Reading a minibinder interface on a bacterial tautomerase domain

A phenylalanine on the loop near the target's C-terminus offers a binder a broad, oily ring at a site that also has many polar and charged side chains. The target is a bacterial 4-oxalocrotonate tautomerase domain-containing protein.

Target sequence: MPLTKISLAKGKDKDFLEKLKKEVLSSIIDVLNLPDDDKNIFLMEYERDFFEMKEPYKYLIEISMFSGRTNNTKKILFSKIVERLNNALNIEKESIFIFINEQPLENWGVRGGKSAKDINLDFKVNV

The minibinder has 76 residues and meets the site with two helices.

Starting sequence: SDRDRALRQRYLESAERYMQSARKLVAQLRAAREELANAGGEDRERIKQTIDTLQDNLAAALLEYRMDMAQAAALS

The two are predicted to dock like this:
Amino acid sequence: MPLTKISLAKGKDKDFLEKLKKEVLSSIIDVLNLPDDDKNIFLMEYERDFFEMKEPYKYLIEISMFSGRTNNTKKILFSKIVERLNNALNIEKESIFIFINEQPLENWGVRGGKSAKDINLDFKVNV
Amino acid sequence: SDRDRALRQRYLESAERYMQSARKLVAQLRAAREELANAGGEDRERIKQTIDTLQDNLAAALLEYRMDMAQAAALS
Repeated sequence: MPLTKISLAKGKDKDFLEKLKKEVLSSIIDVLNLPDDDKNIFLMEYERDFFEMKEPYKYLIEISMFSGRTNNTKKILFSKIVERLNNALNIEKESIFIFINEQPLENWGVRGGKSAKDINLDFKVNV
Repeated sequence: SDRDRALRQRYLESAERYMQSARKLVAQLRAAREELANAGGEDRERIKQTIDTLQDNLAAALLEYRMDMAQAAALS
């Protein structure tokens, strides 16, 4: 159930944007071994004057996920994303800023507005 | 109700996808643990890191499975 947002300045054509989204999503699915239908990814373009990052950054990738991933899993995810974007789209690896936002179960309203923490505790009693 | 039955079915289908992912991860963990038993030197650390990632992914898949099954049970 990771949630991913991609942010960049306007100026890329539609085929580039579609491939950018697909490569980031595929990296996340592959590294985290997610089912093919666990797709939660959004892409936002900004007017160039309203998108500003420290050089050489041009792409922001924000990934929100459940807490509990090890440092090694996150390193593999960072590496996979920049490698695939470089190979598929010639995006410079140094231009990609990746931020992981881990949140504990109580911060996830899921399955019709239920707390993920409460759902997990209830099932634990019956397993 | 028909709405509750349809929603319950969607949670069961989602749970099955997470269980399929979990079964694949268990198989990958078995293979990686066998590889570790036969490995030396630099390969051991790399294989241990792979195992850690597979365990992370398995725990997450099982969490999602449990949440789907609990919702399906609540709608039965």

Every structure here is modelled, and every effect on binding comes from a calculation on the interface rather than an experiment. Each variant carries mutations in the binder and is compared with the template, the best design so far.

1. On the second helix, T53 hydrogen-bonds to target N72 and T73, and A70 rests on target F123. What do T to L at position 53 and A to G at position 70 do to the interaction? They are predicted to tighten it, and this variant becomes the template. L53 lies against target T73 and I76, G70 only grazes the target, and binder D56 gains a salt bridge to target R69. Leucine's nonpolar reach may help, but neither mutation is tested alone.

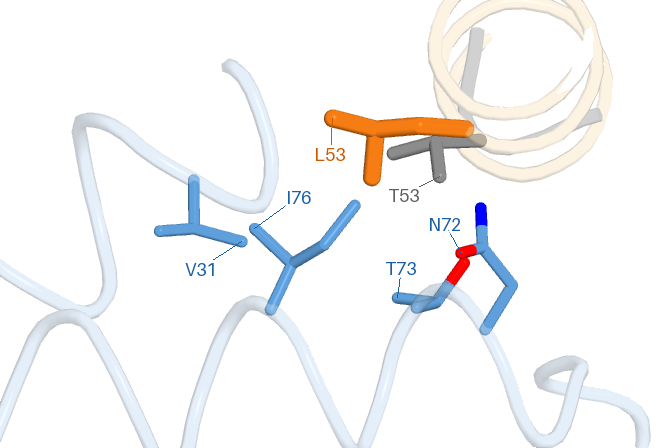
T to L at position 53 beside target N72, T73 and I76, with the old side chain gray, the new one orange and target residues blue. Here and below, any dashes link polar atoms that lie close in one sampled model; the text counts only contacts that most of the models share.

2. Binder S21 skims target N33 and P35, while N57 nestles against target L32 and N33, hydrogen-bonding to the target's R69 and V31 backbone. What should we expect from S to T at position 21 with N to Q at position 57? Binding is expected to diminish greatly. No reliable complex emerges; perhaps the longer glutamine misplaces its amide, although threonine could share the blame.

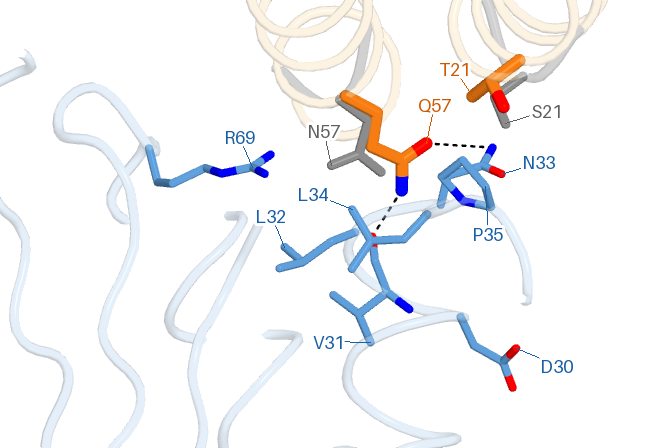
S to T at position 21 and N to Q at position 57, near target V31, N33, P35 and R69.

3. Binder M67 leans on target F66 and I119. If we introduce M to L at position 67, what happens to binding? Predicted binding stays about level, so the template keeps methionine. Leucine retains both partners and adds target A116, suggesting that either hydrophobic side chain suits this patch.

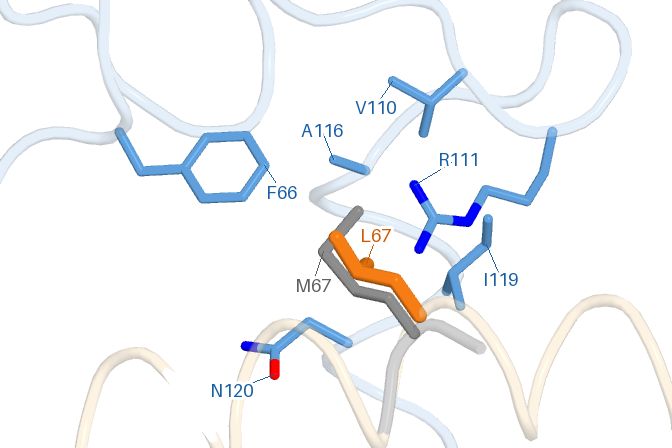
M to L at position 67, with target F66, A116 and I119.

4. On the first helix, R17 touches target P35 and forms a salt bridge with target D37. How would you classify R to K at position 17 with N to D at position 57, which replaces the amide bonded to target V31 and R69? Strongly affinity-reducing, by prediction. The binder finds no dependable placement. Lysine preserves the charge, whereas aspartate cannot donate a hydrogen bond to a backbone carbonyl, making it the likelier, though unproven, cause.

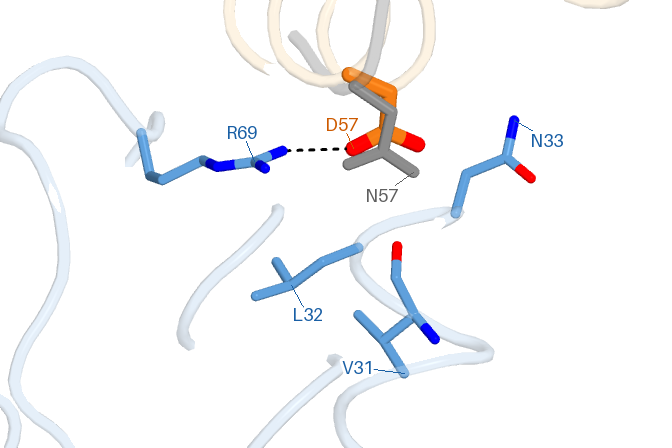
N to D at position 57, with target V31, L32, N33 and R69.

5. Binder D56 pairs with target R69 and hydrogen-bonds to the target's T73 and T70 backbone. What does D to S at position 56 do to the interaction? It loosens the modelled interaction. Serine hydrogen-bonds to target R69 and T73, but the salt bridge and the contacts with target T70 disappear, so aspartate's charge and reach probably matter.

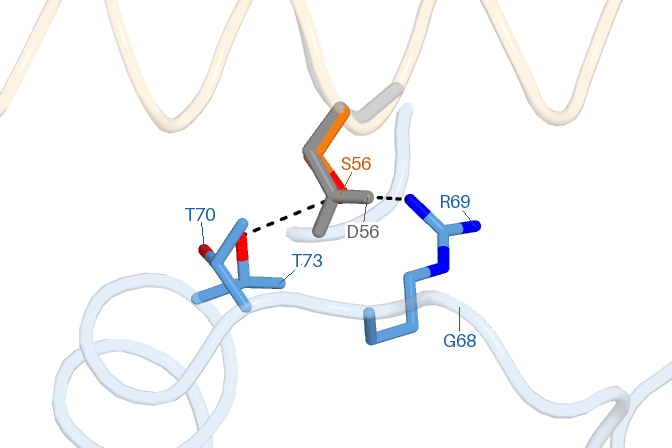
D to S at position 56, beside target R69, T70 and T73.

6. On the first helix, L25 sits against target N33. What is the expected effect of L to K at position 25? It is expected to diminish binding. Lysine keeps the contact and even hydrogen-bonds to that residue's backbone, but this may not repay the cost of drawing a charge partly out of water.

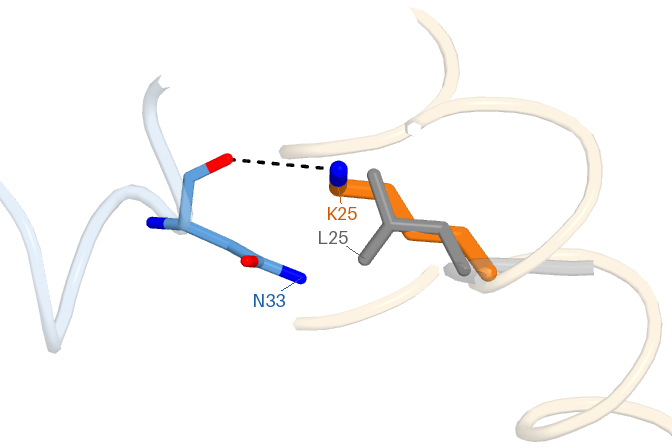
L to K at position 25, beside target N33.

7. Suppose we introduce N to F at position 57 alone, where asparagine meets target V31, L32, N33 and R69. What happens to binding? Predicted binding falls sharply. There is no trustworthy structure to inspect, but the ring cannot make the amide's hydrogen bonds and may also be too bulky.

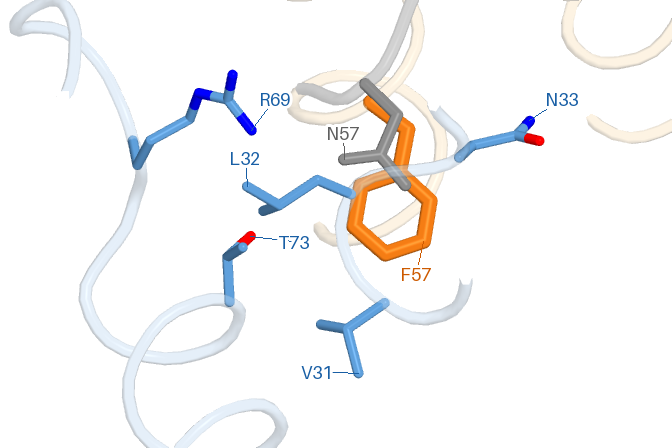
N to F at position 57, with target V31, L32, N33 and R69.

8. Near the binder's C-terminus, Q71 lies against target R111. How would you classify Q to S at position 71? Affinity-enhancing in the model, so S71 joins the template. Serine still touches that arginine, while binder E64 gains target F66, M67 gains target L121, and R66 hydrogen-bonds to the backbone of target F123. The smaller side chain may let its neighbours settle differently.

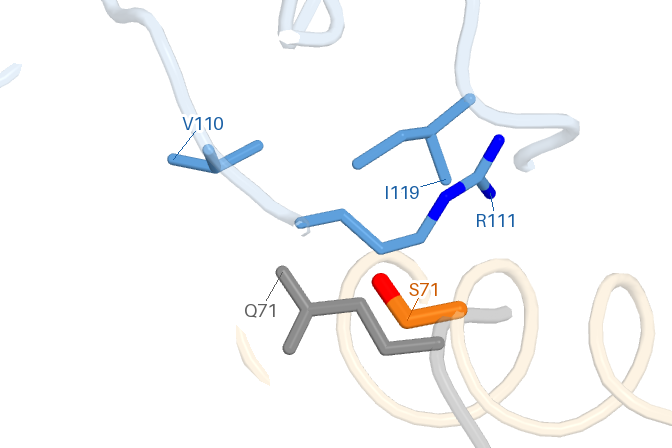
Q to S at position 71, near target V110, R111 and I119.

9. Binder M69 rests on target F123. What does M to Y at position 69 do to the interaction? It is predicted to loosen it. Tyrosine keeps that partner, but binder M19 and V26 lose target V127, and L62 loses target V125. The rigid ring may displace the target's tail.

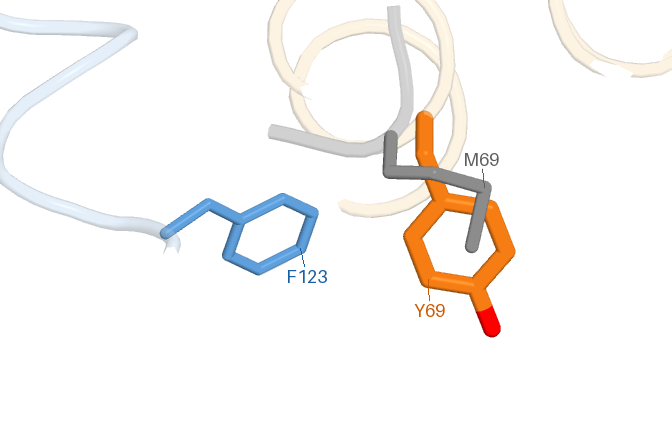
M to Y at position 69, beside target F123.

10. Early in the second helix, Q49 touches target N72 and hydrogen-bonds to it through the binder backbone. What should we expect from Q to Y at position 49? Expect diminished binding. Tyrosine preserves both contacts, so they leave the decline unexplained.

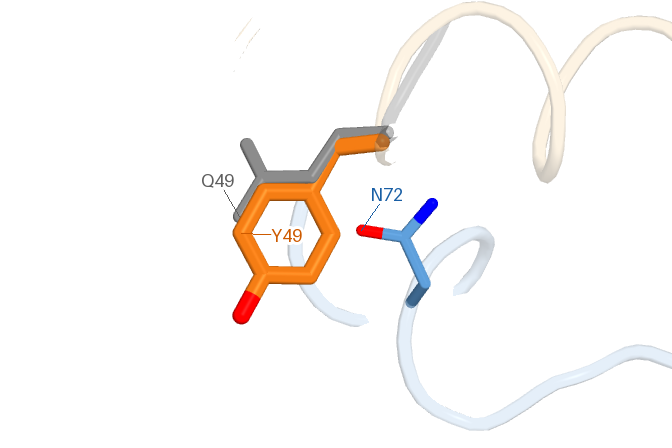
Q to Y at position 49, beside target N72.

11. Binder Y18 lies on target P35 and hydrogen-bonds to target D38. If we introduce Y to M at position 18, what happens? Computed binding decreases. Methionine still meets the proline but lacks the hydrogen bond, and binder R17 loses its packing against target P35 and D37. Tyrosine's ring and hydroxyl probably steady this region.

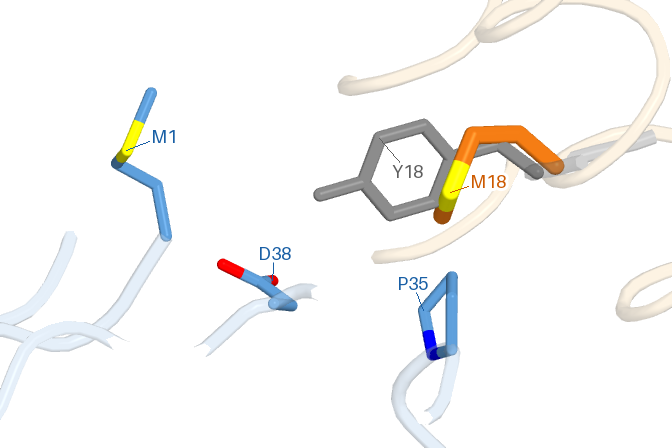
Y to M at position 18, with target M1, P35 and D38.

12. Binder R66 touches target L121 and V125 and bonds to the target's F123 backbone, while G70 makes only glancing contact. How would you classify R to M at position 66 with G to T at position 70? As a large predicted loss of affinity. M66 meets target F123 and T70 of the binder meets target I119, but the backbone bond goes, along with contacts to target V125 and V127. Either mutation could unseat the tail.

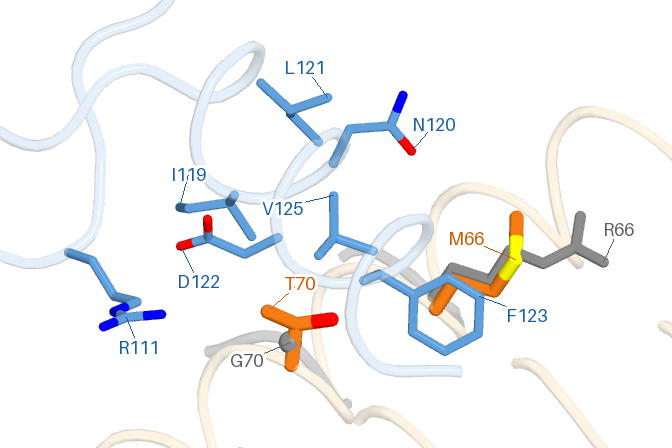
R to M at position 66 and G to T at position 70, near target I119, L121, F123 and V125.

13. Binder Y65 supports target V125, and M69 supports target F123. What do Y to M at position 65 and M to F at position 69 do to the interaction? In the model, they loosen it. F69 keeps its partner, M65 has no lasting one, and other contacts with the tail's valines vanish. This resembles the tyrosine variant at 69, though the two mutations' shares are unknown.

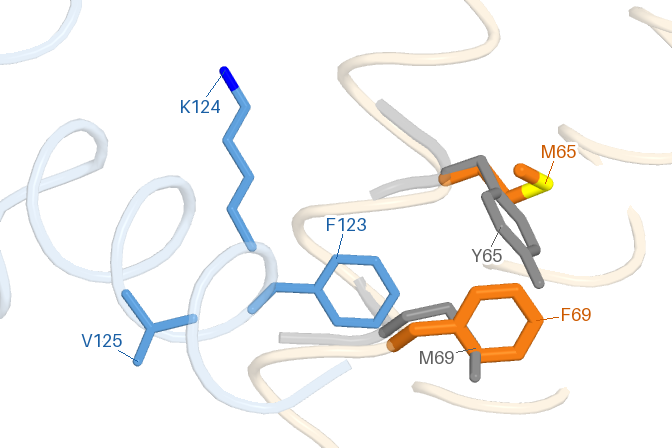
Y to M at position 65 and M to F at position 69, with target F123, K124 and V125.

14. Return to binder L25, against target N33. What is the expected effect of L to I at position 25? It is expected to enhance binding, and I25 enters the template. Isoleucine touches the same residue; its branching may fit better, but no new contact explains the gain.

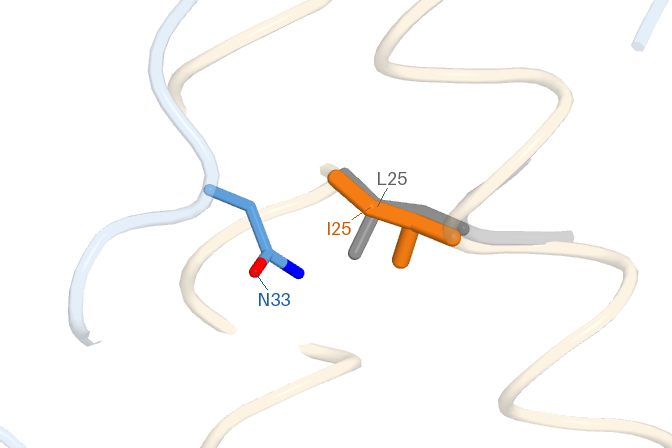
L to I at position 25, beside target N33.

15. Binder A73 just brushes target F123. Suppose we introduce A to G at position 73: what happens to binding? Predicted binding decreases. Glycine makes no stable contact, and binder M19, V26 and L62 lose the tail's valines. A more flexible helix end may support the tail less well.

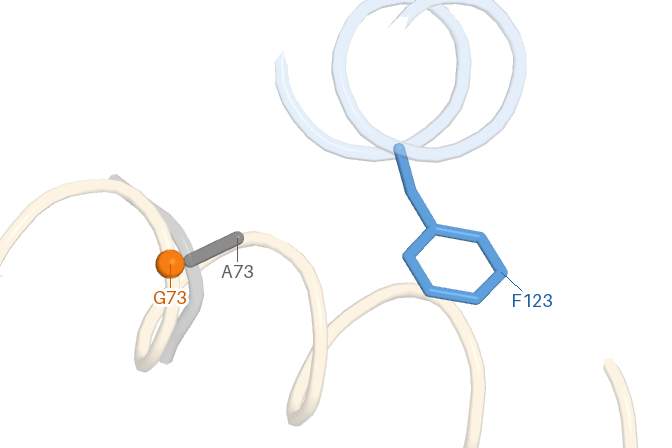
A to G at position 73, near target F123.

16. Binder Y11 scarcely reaches target R111, while N57 bonds to target V31 and R69. How would you classify Y to M at position 11 with N to G at position 57? Strongly affinity-reducing, as computed. No convincing complex forms. Methionine's part is unknown, but glycine adds no bulk, which suggests that losing asparagine's bonds is costly in itself.

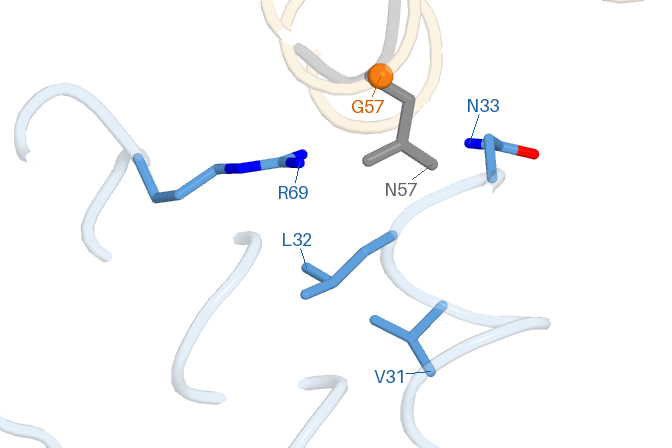
N to G at position 57, with target V31, L32, N33 and R69.

17. On the first helix, N38 has no persistent target partner. What does N to H at position 38 do to the interaction? Nothing notable is predicted, and the template stands. Histidine finds no partner either, presumably because it lies too far from the interface.

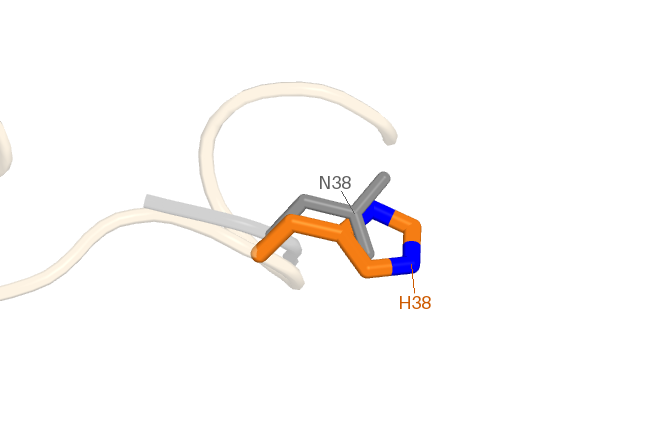
N to H at position 38, with no target residue close enough to draw.

18. Binder L62 sits against target V125. What should we expect from L to F at position 62? Binding is expected to weaken. Phenylalanine holds no steady contact, and binder M19 and V26 lose target V127, as though the ring leaves too little room for the tail.

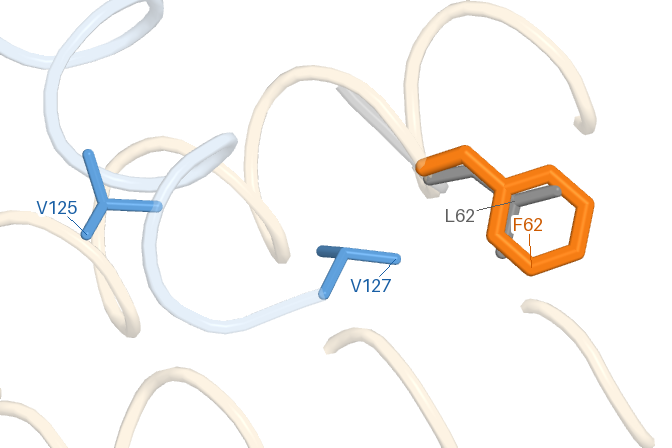
L to F at position 62, near target V125 and V127.

The best design combines T to L at position 53, A to G at position 70, Q to S at position 71 and L to I at position 25. Its predicted binding is far better than the starting design's, and its interface is modelled with confidence.

Final sequence: SDRDRALRQRYLESAERYMQSARKIVAQLRAAREELANAGGEDRERIKQTIDLLQDNLAAALLEYRMDMGSAAALS

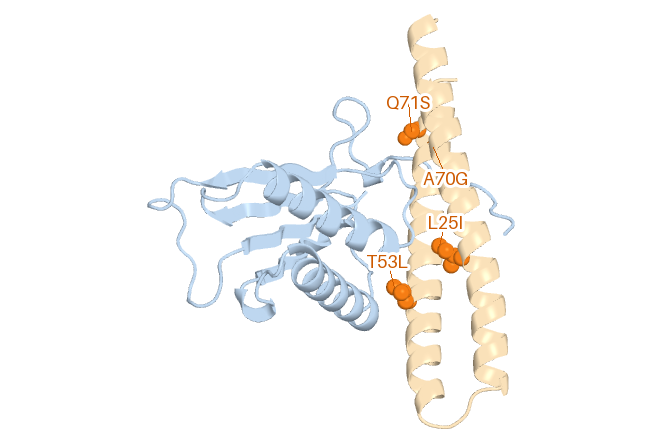
The final complex, with the target pale blue, the binder pale orange and side chains that differ from the start as orange spheres.

So what does this target want from a binder? The predictions favor a precise polar centre: asparagine at 57 for the target's V31 backbone and R69, and aspartate at 56 for the same arginine. Around it they favor tyrosine at 18 for target P35 and D38, isoleucine at 25 against target N33, and a small serine at 71 beside target R111. Leucine at 53 and glycine at 70 are supported only as a pair, while 67 accepts methionine or leucine against target F66.

They also favor cradling the target's tail, from F123 to V127, with binder M19, V26, L62, Y65 and M69, plus R66 bonding to its backbone. They argue against replacing N57, and against aromatic rings at 62 or 69, tyrosine at 49, lysine at 25 and glycine at 73.